Student: The target is the PAS fold-4 domain-containing protein from Gemmatimonas.

Target sequence: MPLDTTSRMLAPFLDRLTVEELDAIPYGVVQLDVDGRILSYNRAEAENADMLPRPLGQHYFFEVAPSANVPEFYGRFLDGVAECQLDDTFSFTFSCSLMPRRVMVRQYFSMRTRTMWLFVGQPDGSPFMRNTASHGMSAIRETPAYGNAQIADRVA

Starting minibinder: MTIVEEFEGYLQSFKDNFSKLSAREALGYGAVYNRNFKLAEEDYPASARSLRRVRRRLVRFLRENGVDVEDDD

Modelled complex:
């Protein structure tokens, strides 16, 4: 299923899914509070980003995915929180010194819980599949930096 | 478009893309679709009988394709 169709079906109900149900979704699914700290982090995202144990309570943009600390991702997050409204889908490239990874991202702000949900899929909007995409040499992302945005855009 | 027509569309999209899913994805996705269709029955009581029929079609499709999901009322 395309990410857009799937996330549209899921969006009204996300806040009522259990951890086990979120883990059954083959897209990456992350829930952030209004400060950007991780409330939920499903199995597909943990495997895709090589983030085990799951980084609950950590700051997504400063600690977990610092390459997303750029205007087109973190900036959209901040605007969505300030407006209490966001439903955007965009291409993005997570980068590190080793291997950039191109994805499709949807950010959806839930008024029910006042939290931001992220859906992460393959660039064509398909779900993560266990194939060679788990080229998960444990590349470590250490610091937030806007410099990674240049590398991210080159792969798109 | 009515809520029933929306969920008929979600079912059709699921069927159209099912062959692209791995066995693990089919199981997980099938369970999540079944859960969300059930929540829609609860959220739209005036359409619940029609939504339940759509969800029963989803369950039948999954079982015909080797994916066993709960069919709780």
């Amino acid at each position: 299923m395309p990410l857009d169709t799937t996330s549209r079906m899921l969006a009204p109900f996300l806040d009522r899914l259990t951890v086990e149900e979120l883990d059954a979704i083959p897209y990456g699914v992350v829930q952030l509070d209004v400060d950007g700290r991780i409330l939920s982090y499903n199995r597909a995202e943990a495997e895709n980003a090589d983030m085990l144990p799951r980084p609950l309570g950590q700051h997504y943009f400063f600690e977990v995915a610092p390459s997303a600390n750029v205007p087109e991702f973190y900036g959209r997050f901040l605007d969505g929180v300030a407006e209490c409204q966001l439903d955007d889908t965009f291409s993005f490239t997570f980068s590190c010194s080793l291997m950039p990874r191109r994805v499709m991202v949807r950010q959806y702000f839930s008024m029910r819980t006042r939290t931001m949900w992220l859906f992460v899929g393959q660039p064509d909007g398909s779900p993560f599949m266990r194939n060679t995409a788990s080229h998960g040499m444990s590349a470590i992302r250490e610091t937030p930096a806007y410099g990674n945005a240049q590398i991210a855009d080159r792969v798109a | 478009m009515t809520i029933v027509e929306e969920f008929e569309g979600y079912l059709q999209s699921f069927k159209d893309n099912f062959s692209k899913l791995s066995a693990r994805e089919a199981l997980g996705y099938g369970a999540v679709y079944n859960r969300n269709f059930k929540l829609a029955e609860e959220d739209y009581p005036a359409s619940a009988r029609s939504l339940r029929r759509v969800r029963r079609r989803l369950v039948r499709f999954l079982r015909e394709n080797g994916v066993d999901v709960e069919d709780d009322d």

All structures and outcomes here are computed predictions, with no experimental confirmation.

What does the binder mutation Phe37Arg do?

Tutor: It is predicted to impair binding severely. Phe37, in helix 2, rests against target Met9, whereas arginine leaves the binder without a reliable placement. A charge probably suits this greasy contact poorly.

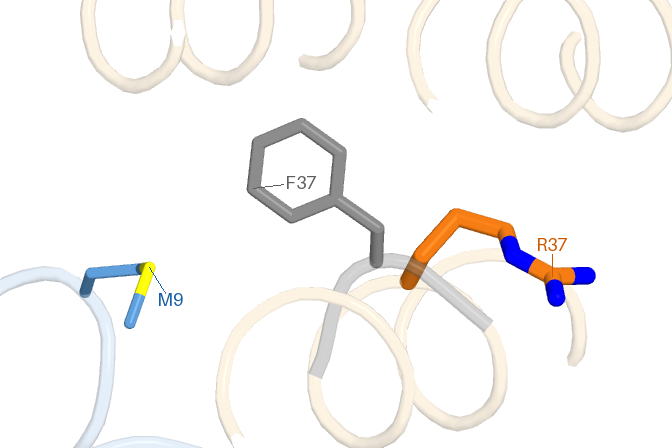
Phe37Arg overlaid on the earlier pose near target Met9, with the old side chain gray, the new one orange and target residues blue. Only one of the repeated predictions is pictured each time, with dashes for its possible hydrogen bonds; the text follows the consensus of the predictions, so the two can differ.

Student: And Phe14Lys, in helix 1?

Tutor: That design scores far below the start. Phe14 touches target Met1, and with lysine no convincing complex emerges, suggesting that the ring supports this contact or the binder's fold.

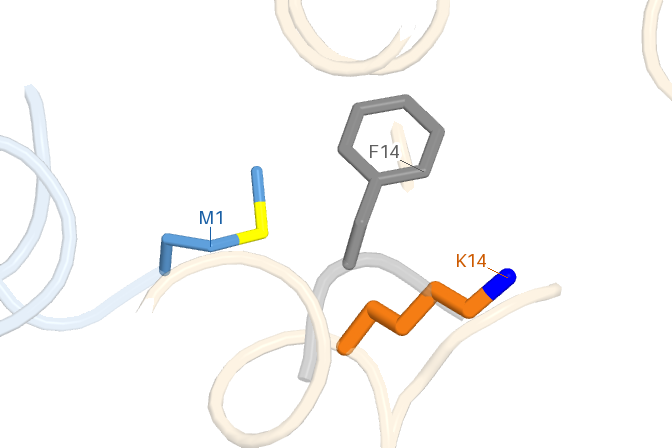
Phe14Lys overlaid on the earlier pose, beside target Met1.

Student: What about Tyr29Pro, in helix 2?

Tutor: It is predicted to destabilize the complex greatly. Tyr29 contacts target Met1, Pro26 and Tyr27 and hydrogen-bonds to Thr6. The variant's placement is uncertain, plausibly because proline, lacking a backbone amide hydrogen, disrupts the helix.

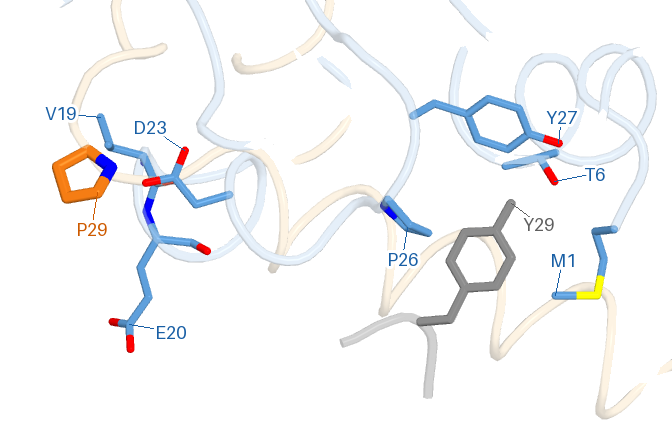
Tyr29Pro overlaid on the earlier pose, near target Met1, Thr6, Pro26 and Tyr27.

Student: How does Asn36Ala fare?

Tutor: It ranks far higher and becomes the working design. Both side chains reach from helix 2 to target Met9 and Phe13, so the gain may come from removing a polar amide from nonpolar surroundings.

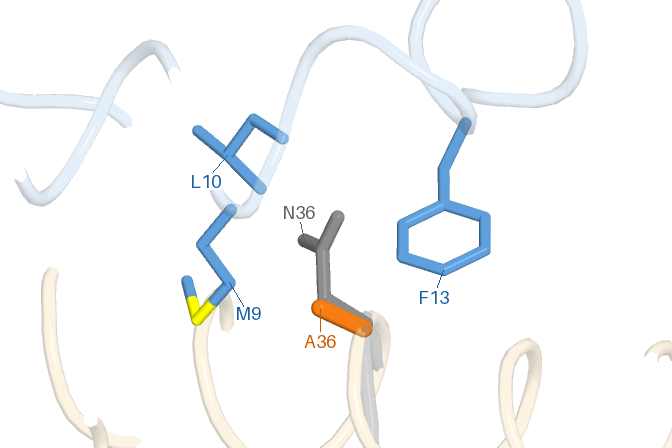
Asn36Ala in the new pose, with target Met9, Leu10 and Phe13.

Student: Suppose we add Phe14Leu, Arg24Asp, Arg35Tyr and Leu39Met.

Tutor: Together they are expected to reduce affinity sharply. Asp24 gains a salt bridge to target Arg130, and Met39 reaches target Arg16 besides Phe13. Tyr35 meets target Leu17 and the Arg16 backbone, but gives up the salt bridge to Glu21, while Leu14 loses target Met1. The losses may outweigh the gains, though no single mutation can be blamed.

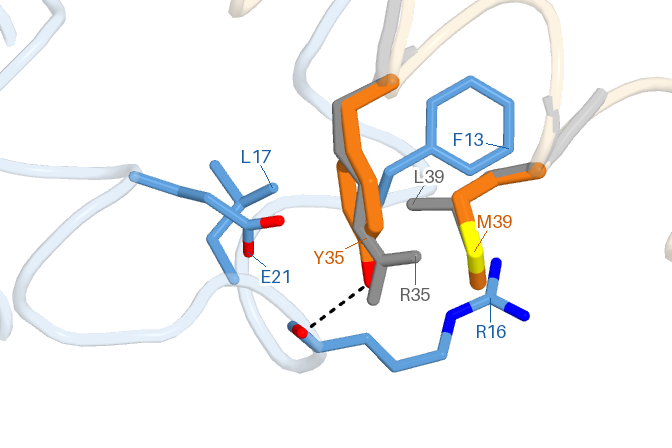
Arg35Tyr and Leu39Met with target Phe13, Arg16, Leu17 and Glu21.

Student: What of Met1Pro, at the binder's tip?

Tutor: The ranking is essentially unchanged, so methionine stays. Neither residue keeps up any contact with the target.

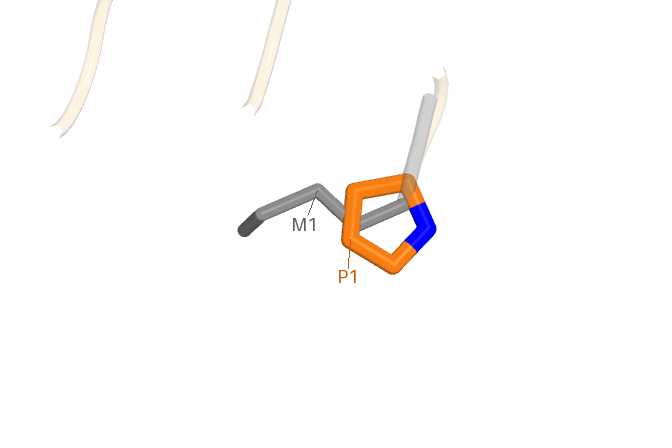
Met1Pro, with no target residue near enough to draw.

Student: And Leu27Arg, Gly28Tyr, Tyr33Phe and Asp43Glu, all in helix 2?

Tutor: This design ranks far lower. Position 27 stays out of contact, Tyr28 leans more fully on target Ala24, Phe33 adds target Met1, and Glu43 pairs with target Arg112 as well as Arg16. But the binder shifts, separating Val32 from target Ile25 and Ala36 from target Phe13. That lost hydrophobic packing may explain the drop.

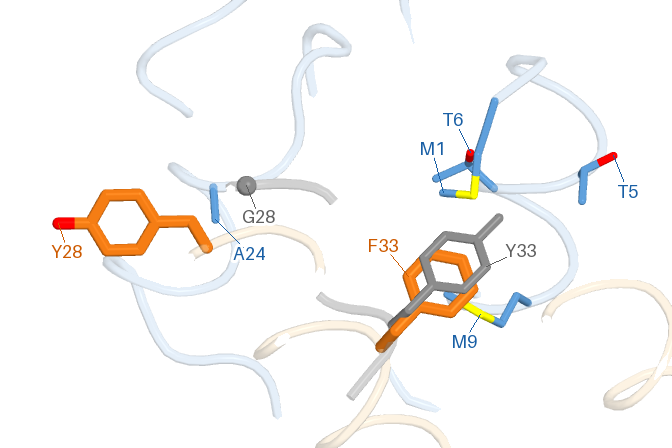
Tyr33Phe and Gly28Tyr with target Met1, Thr6, Met9 and Ala24.

Student: What happens with Tyr10Asp, Ser13Glu, Asn17His and Ala23Gln?

Tutor: The set is predicted to impair binding. Tyr10, in helix 1, lies across target Thr5, Arg8 and Met9; aspartate keeps Met9 and forms a salt bridge with Arg8, but loses Thr5. Glu13 settles against target Thr5 and Tyr29 gains target Leu10, while His17 loses target Met1 and position 23 stays unengaged. Their individual effects cannot be separated here.

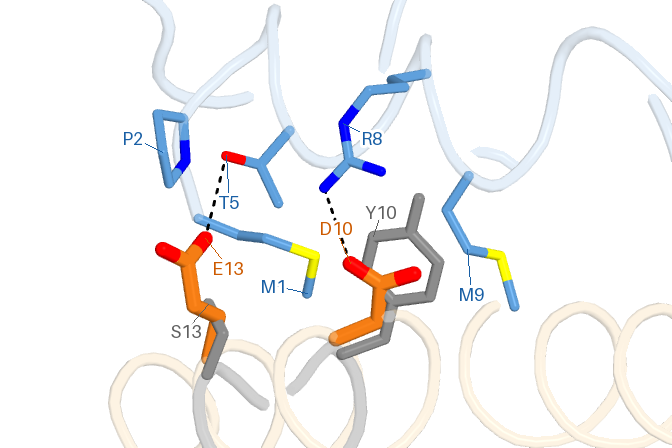
Tyr10Asp and Ser13Glu with target Met1, Thr5, Arg8 and Met9.

Student: How about Ala36Ile?

Tutor: It is expected to enhance affinity and joins the working design. Isoleucine retains target Met9 and Phe13 and extends to Leu10 and Leu17. Filling this hydrophobic patch apparently outweighs the contacts lost between Tyr29 and target Thr6, and between Phe37 and target Met9.

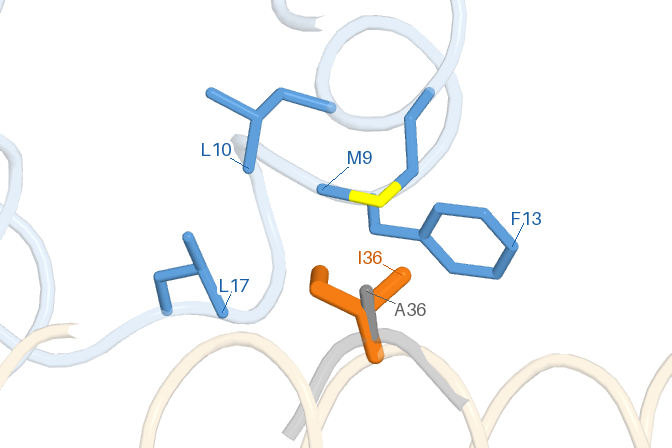
Ala36Ile with target Met9, Leu10, Phe13 and Leu17.

Student: And Glu25Gln, early in helix 2?

Tutor: It scores about level and is not kept. Contact with target Arg130 gives way to a hydrogen bond with the target's Phe128 backbone, seemingly an even trade.

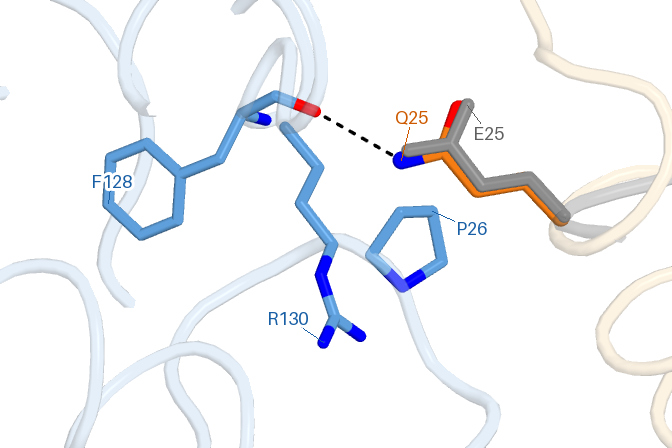
Glu25Gln in the new pose, with target Pro26, Phe128 and Arg130.

Student: What if Glu25Gln comes with Ser22Asn, Tyr29Leu and Asp43Arg?

Tutor: That combination is predicted to stabilize the complex, and all four enter the working design. Gln25 bonds to the target's Phe128 backbone and touches Pro26. Leu29 keeps target Pro26 but not Ile25, and loop residue 22 loses a marginal contact with target Arg130. Arg43 hydrogen-bonds to the target's Pro12 backbone and lies against Phe13, while binder Glu42 takes over the salt bridge to target Arg16.

There are possible costs: Arg43 and Arg35 sit near target Arg112 and Arg16, respectively, and Ile36 loses target Leu17. Since Glu25Gln alone is neutral, the gain probably needs at least one of its companions.

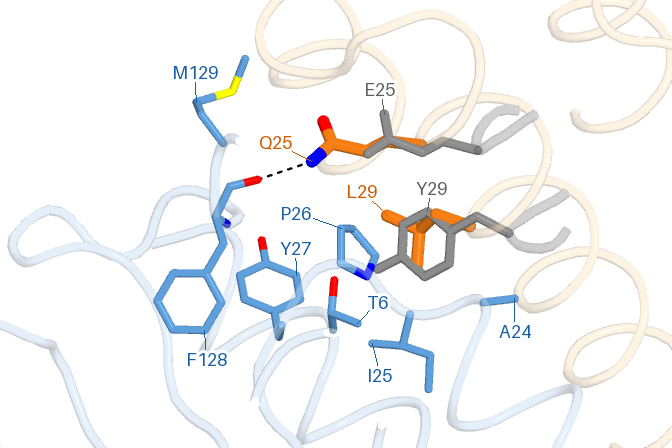
Tyr29Leu and Glu25Gln with target Ile25, Pro26 and Phe128.

Student: What does Ile36Asp do?

Tutor: It scores far below the working design. Packing against target Met9, Leu10 and Phe13 disappears, the binder moves, and Val32 leaves target Glu21. Burying a carboxylate is costly, which fits the apparent preference here for nonpolar side chains.

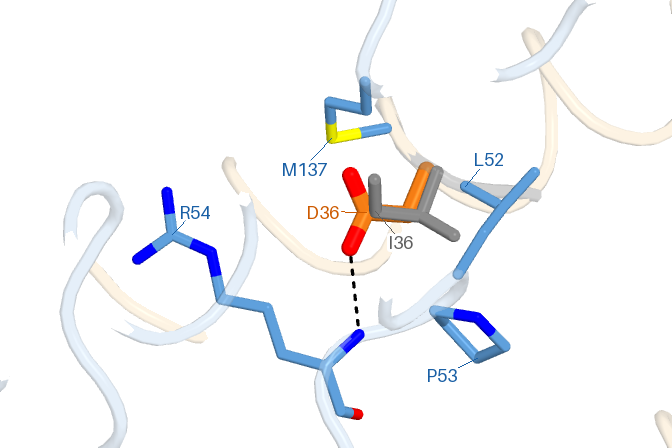
Ile36Asp in the new pose, with target Leu52, Pro53, Arg54 and Met137.

Student: And Tyr33Met?

Tutor: Predicted binding hardly changes, so tyrosine stays. Methionine gives up the hydrogen bond to target Thr6 but keeps Met9, and both it and Tyr10 gain target Met1. The extra packing may compensate.

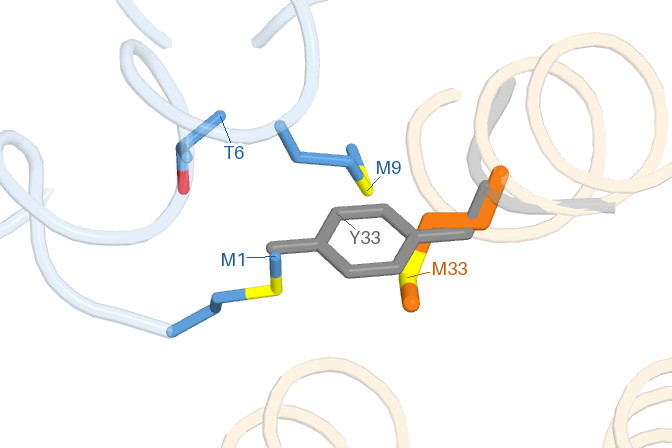
Tyr33Met with target Met1, Thr6 and Met9.

Student: How do Phe7Tyr, Lys20His, Tyr33Asn and Glu42Arg fare together?

Tutor: They rank much lower. Position 7 switches from target Phe13 to Met9, and position 20 still only grazes the target. Asn33 loses target Thr6 and Met9, Arg42 forfeits the salt bridge to target Arg16, and Ile36 also leaves target Met9. New contacts elsewhere, such as Asn17 bonding to the target's Met1 backbone, seem insufficient, but no one cause is isolated.

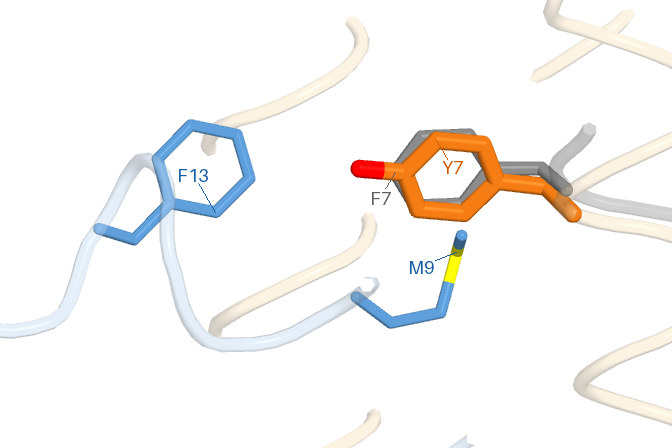
Phe7Tyr with target Met9 and Phe13.

Student: What about Tyr10Gln?

Tutor: It is expected to reduce affinity greatly. Glutamine still touches target Met9 and hydrogen-bonds to the Thr5 backbone, but loses Arg8. A slender amide probably cannot replace the ring's broad packing surface.

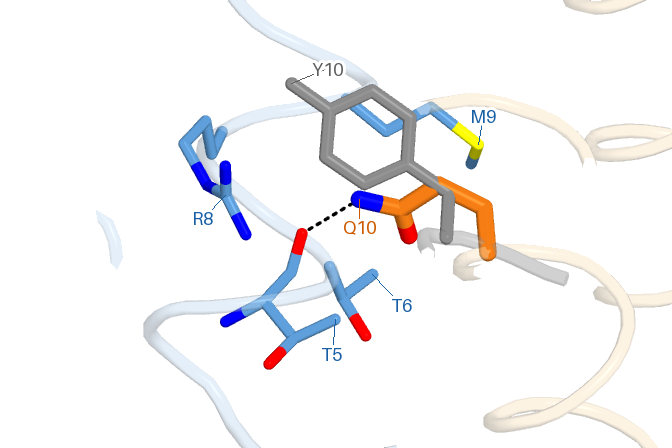
Tyr10Gln with target Thr5, Thr6, Arg8 and Met9.

Student: And Tyr10Asp by itself?

Tutor: It is predicted to impair binding severely. Aspartate forms a salt bridge with target Arg8 and keeps Met9, but loses Thr5. As with glutamine, a new polar interaction appears to be worth less than the aromatic ring.

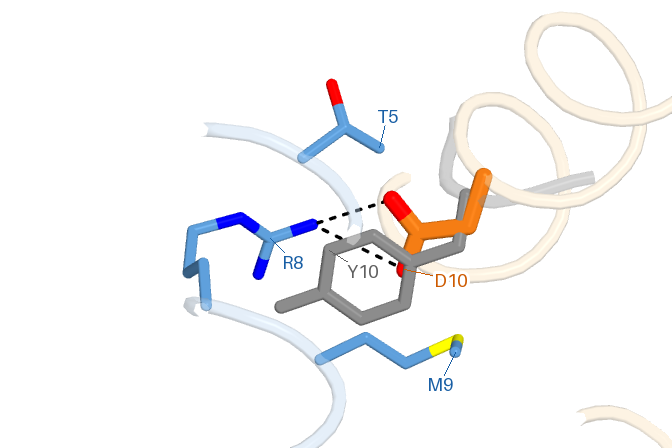
Tyr10Asp with target Thr5, Arg8 and Met9.

Student: What does Ala40Phe do, in helix 2?

Tutor: It is predicted to destabilize the complex markedly. Alanine just brushes target Phe13. With phenylalanine the binder shifts, the ring merely skims target Arg16, and binder Glu42 loses its salt bridge to that residue. There is probably too little room for a ring.

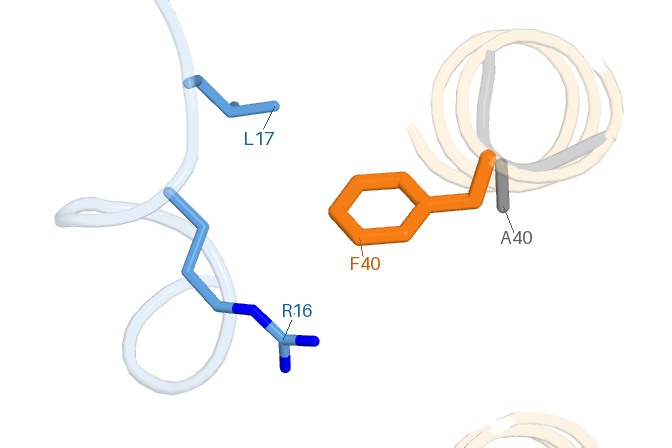
Ala40Phe in the new pose, with target Arg16 and Leu17.

Student: Which design ranks highest overall?

Tutor: The one carrying Ser22Asn, Glu25Gln, Tyr29Leu, Asn36Ile and Asp43Arg. It scores far above the start, and its interface is predicted with confidence.

Final sequence: MTIVEEFEGYLQSFKDNFSKLNARQALGLGAVYNRIFKLAEERYPASARSLRRVRRRLVRFLRENGVDVEDDD

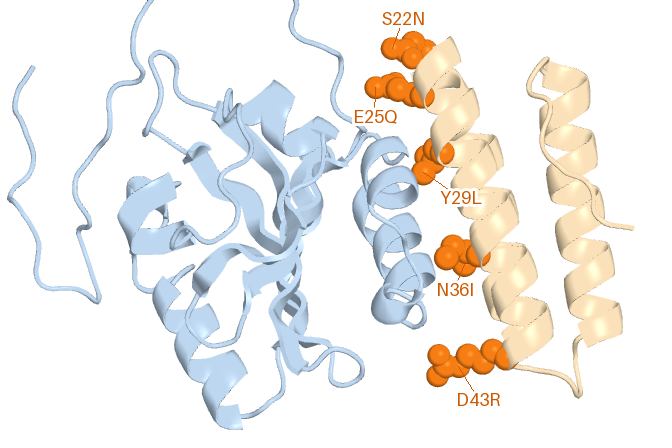
The final complex, with the target pale blue, the binder pale orange and side chains that differ from the start as orange spheres.

Student: So what does this target want from a binder?

Tutor: The predictions favor hydrophobic cover over target Met9, Leu10 and Phe13. Binder position 36 shows this most clearly: isoleucine ranks above alanine, alanine far above asparagine, and aspartate fares badly. Nearby, they favor aromatic Tyr10 and Phe37, both against target Met9 in the final model, along with keeping Phe14. Phe7 and Leu39 also cover target Phe13, though neither is varied alone, and position 33 accepts tyrosine or methionine.

Around that core, the best design pairs Arg35 with target Glu21 and Glu42 with target Arg16, sets Leu29 on target Pro26, and bonds Gln25 and Arg43 to the target's backbone. Support for these comes only from grouped mutations.

The predictions argue against charged or polar replacements in the hydrophobic core, proline within helix 2, bulk at position 40, and trading broad aromatic packing for an isolated salt bridge or hydrogen bond.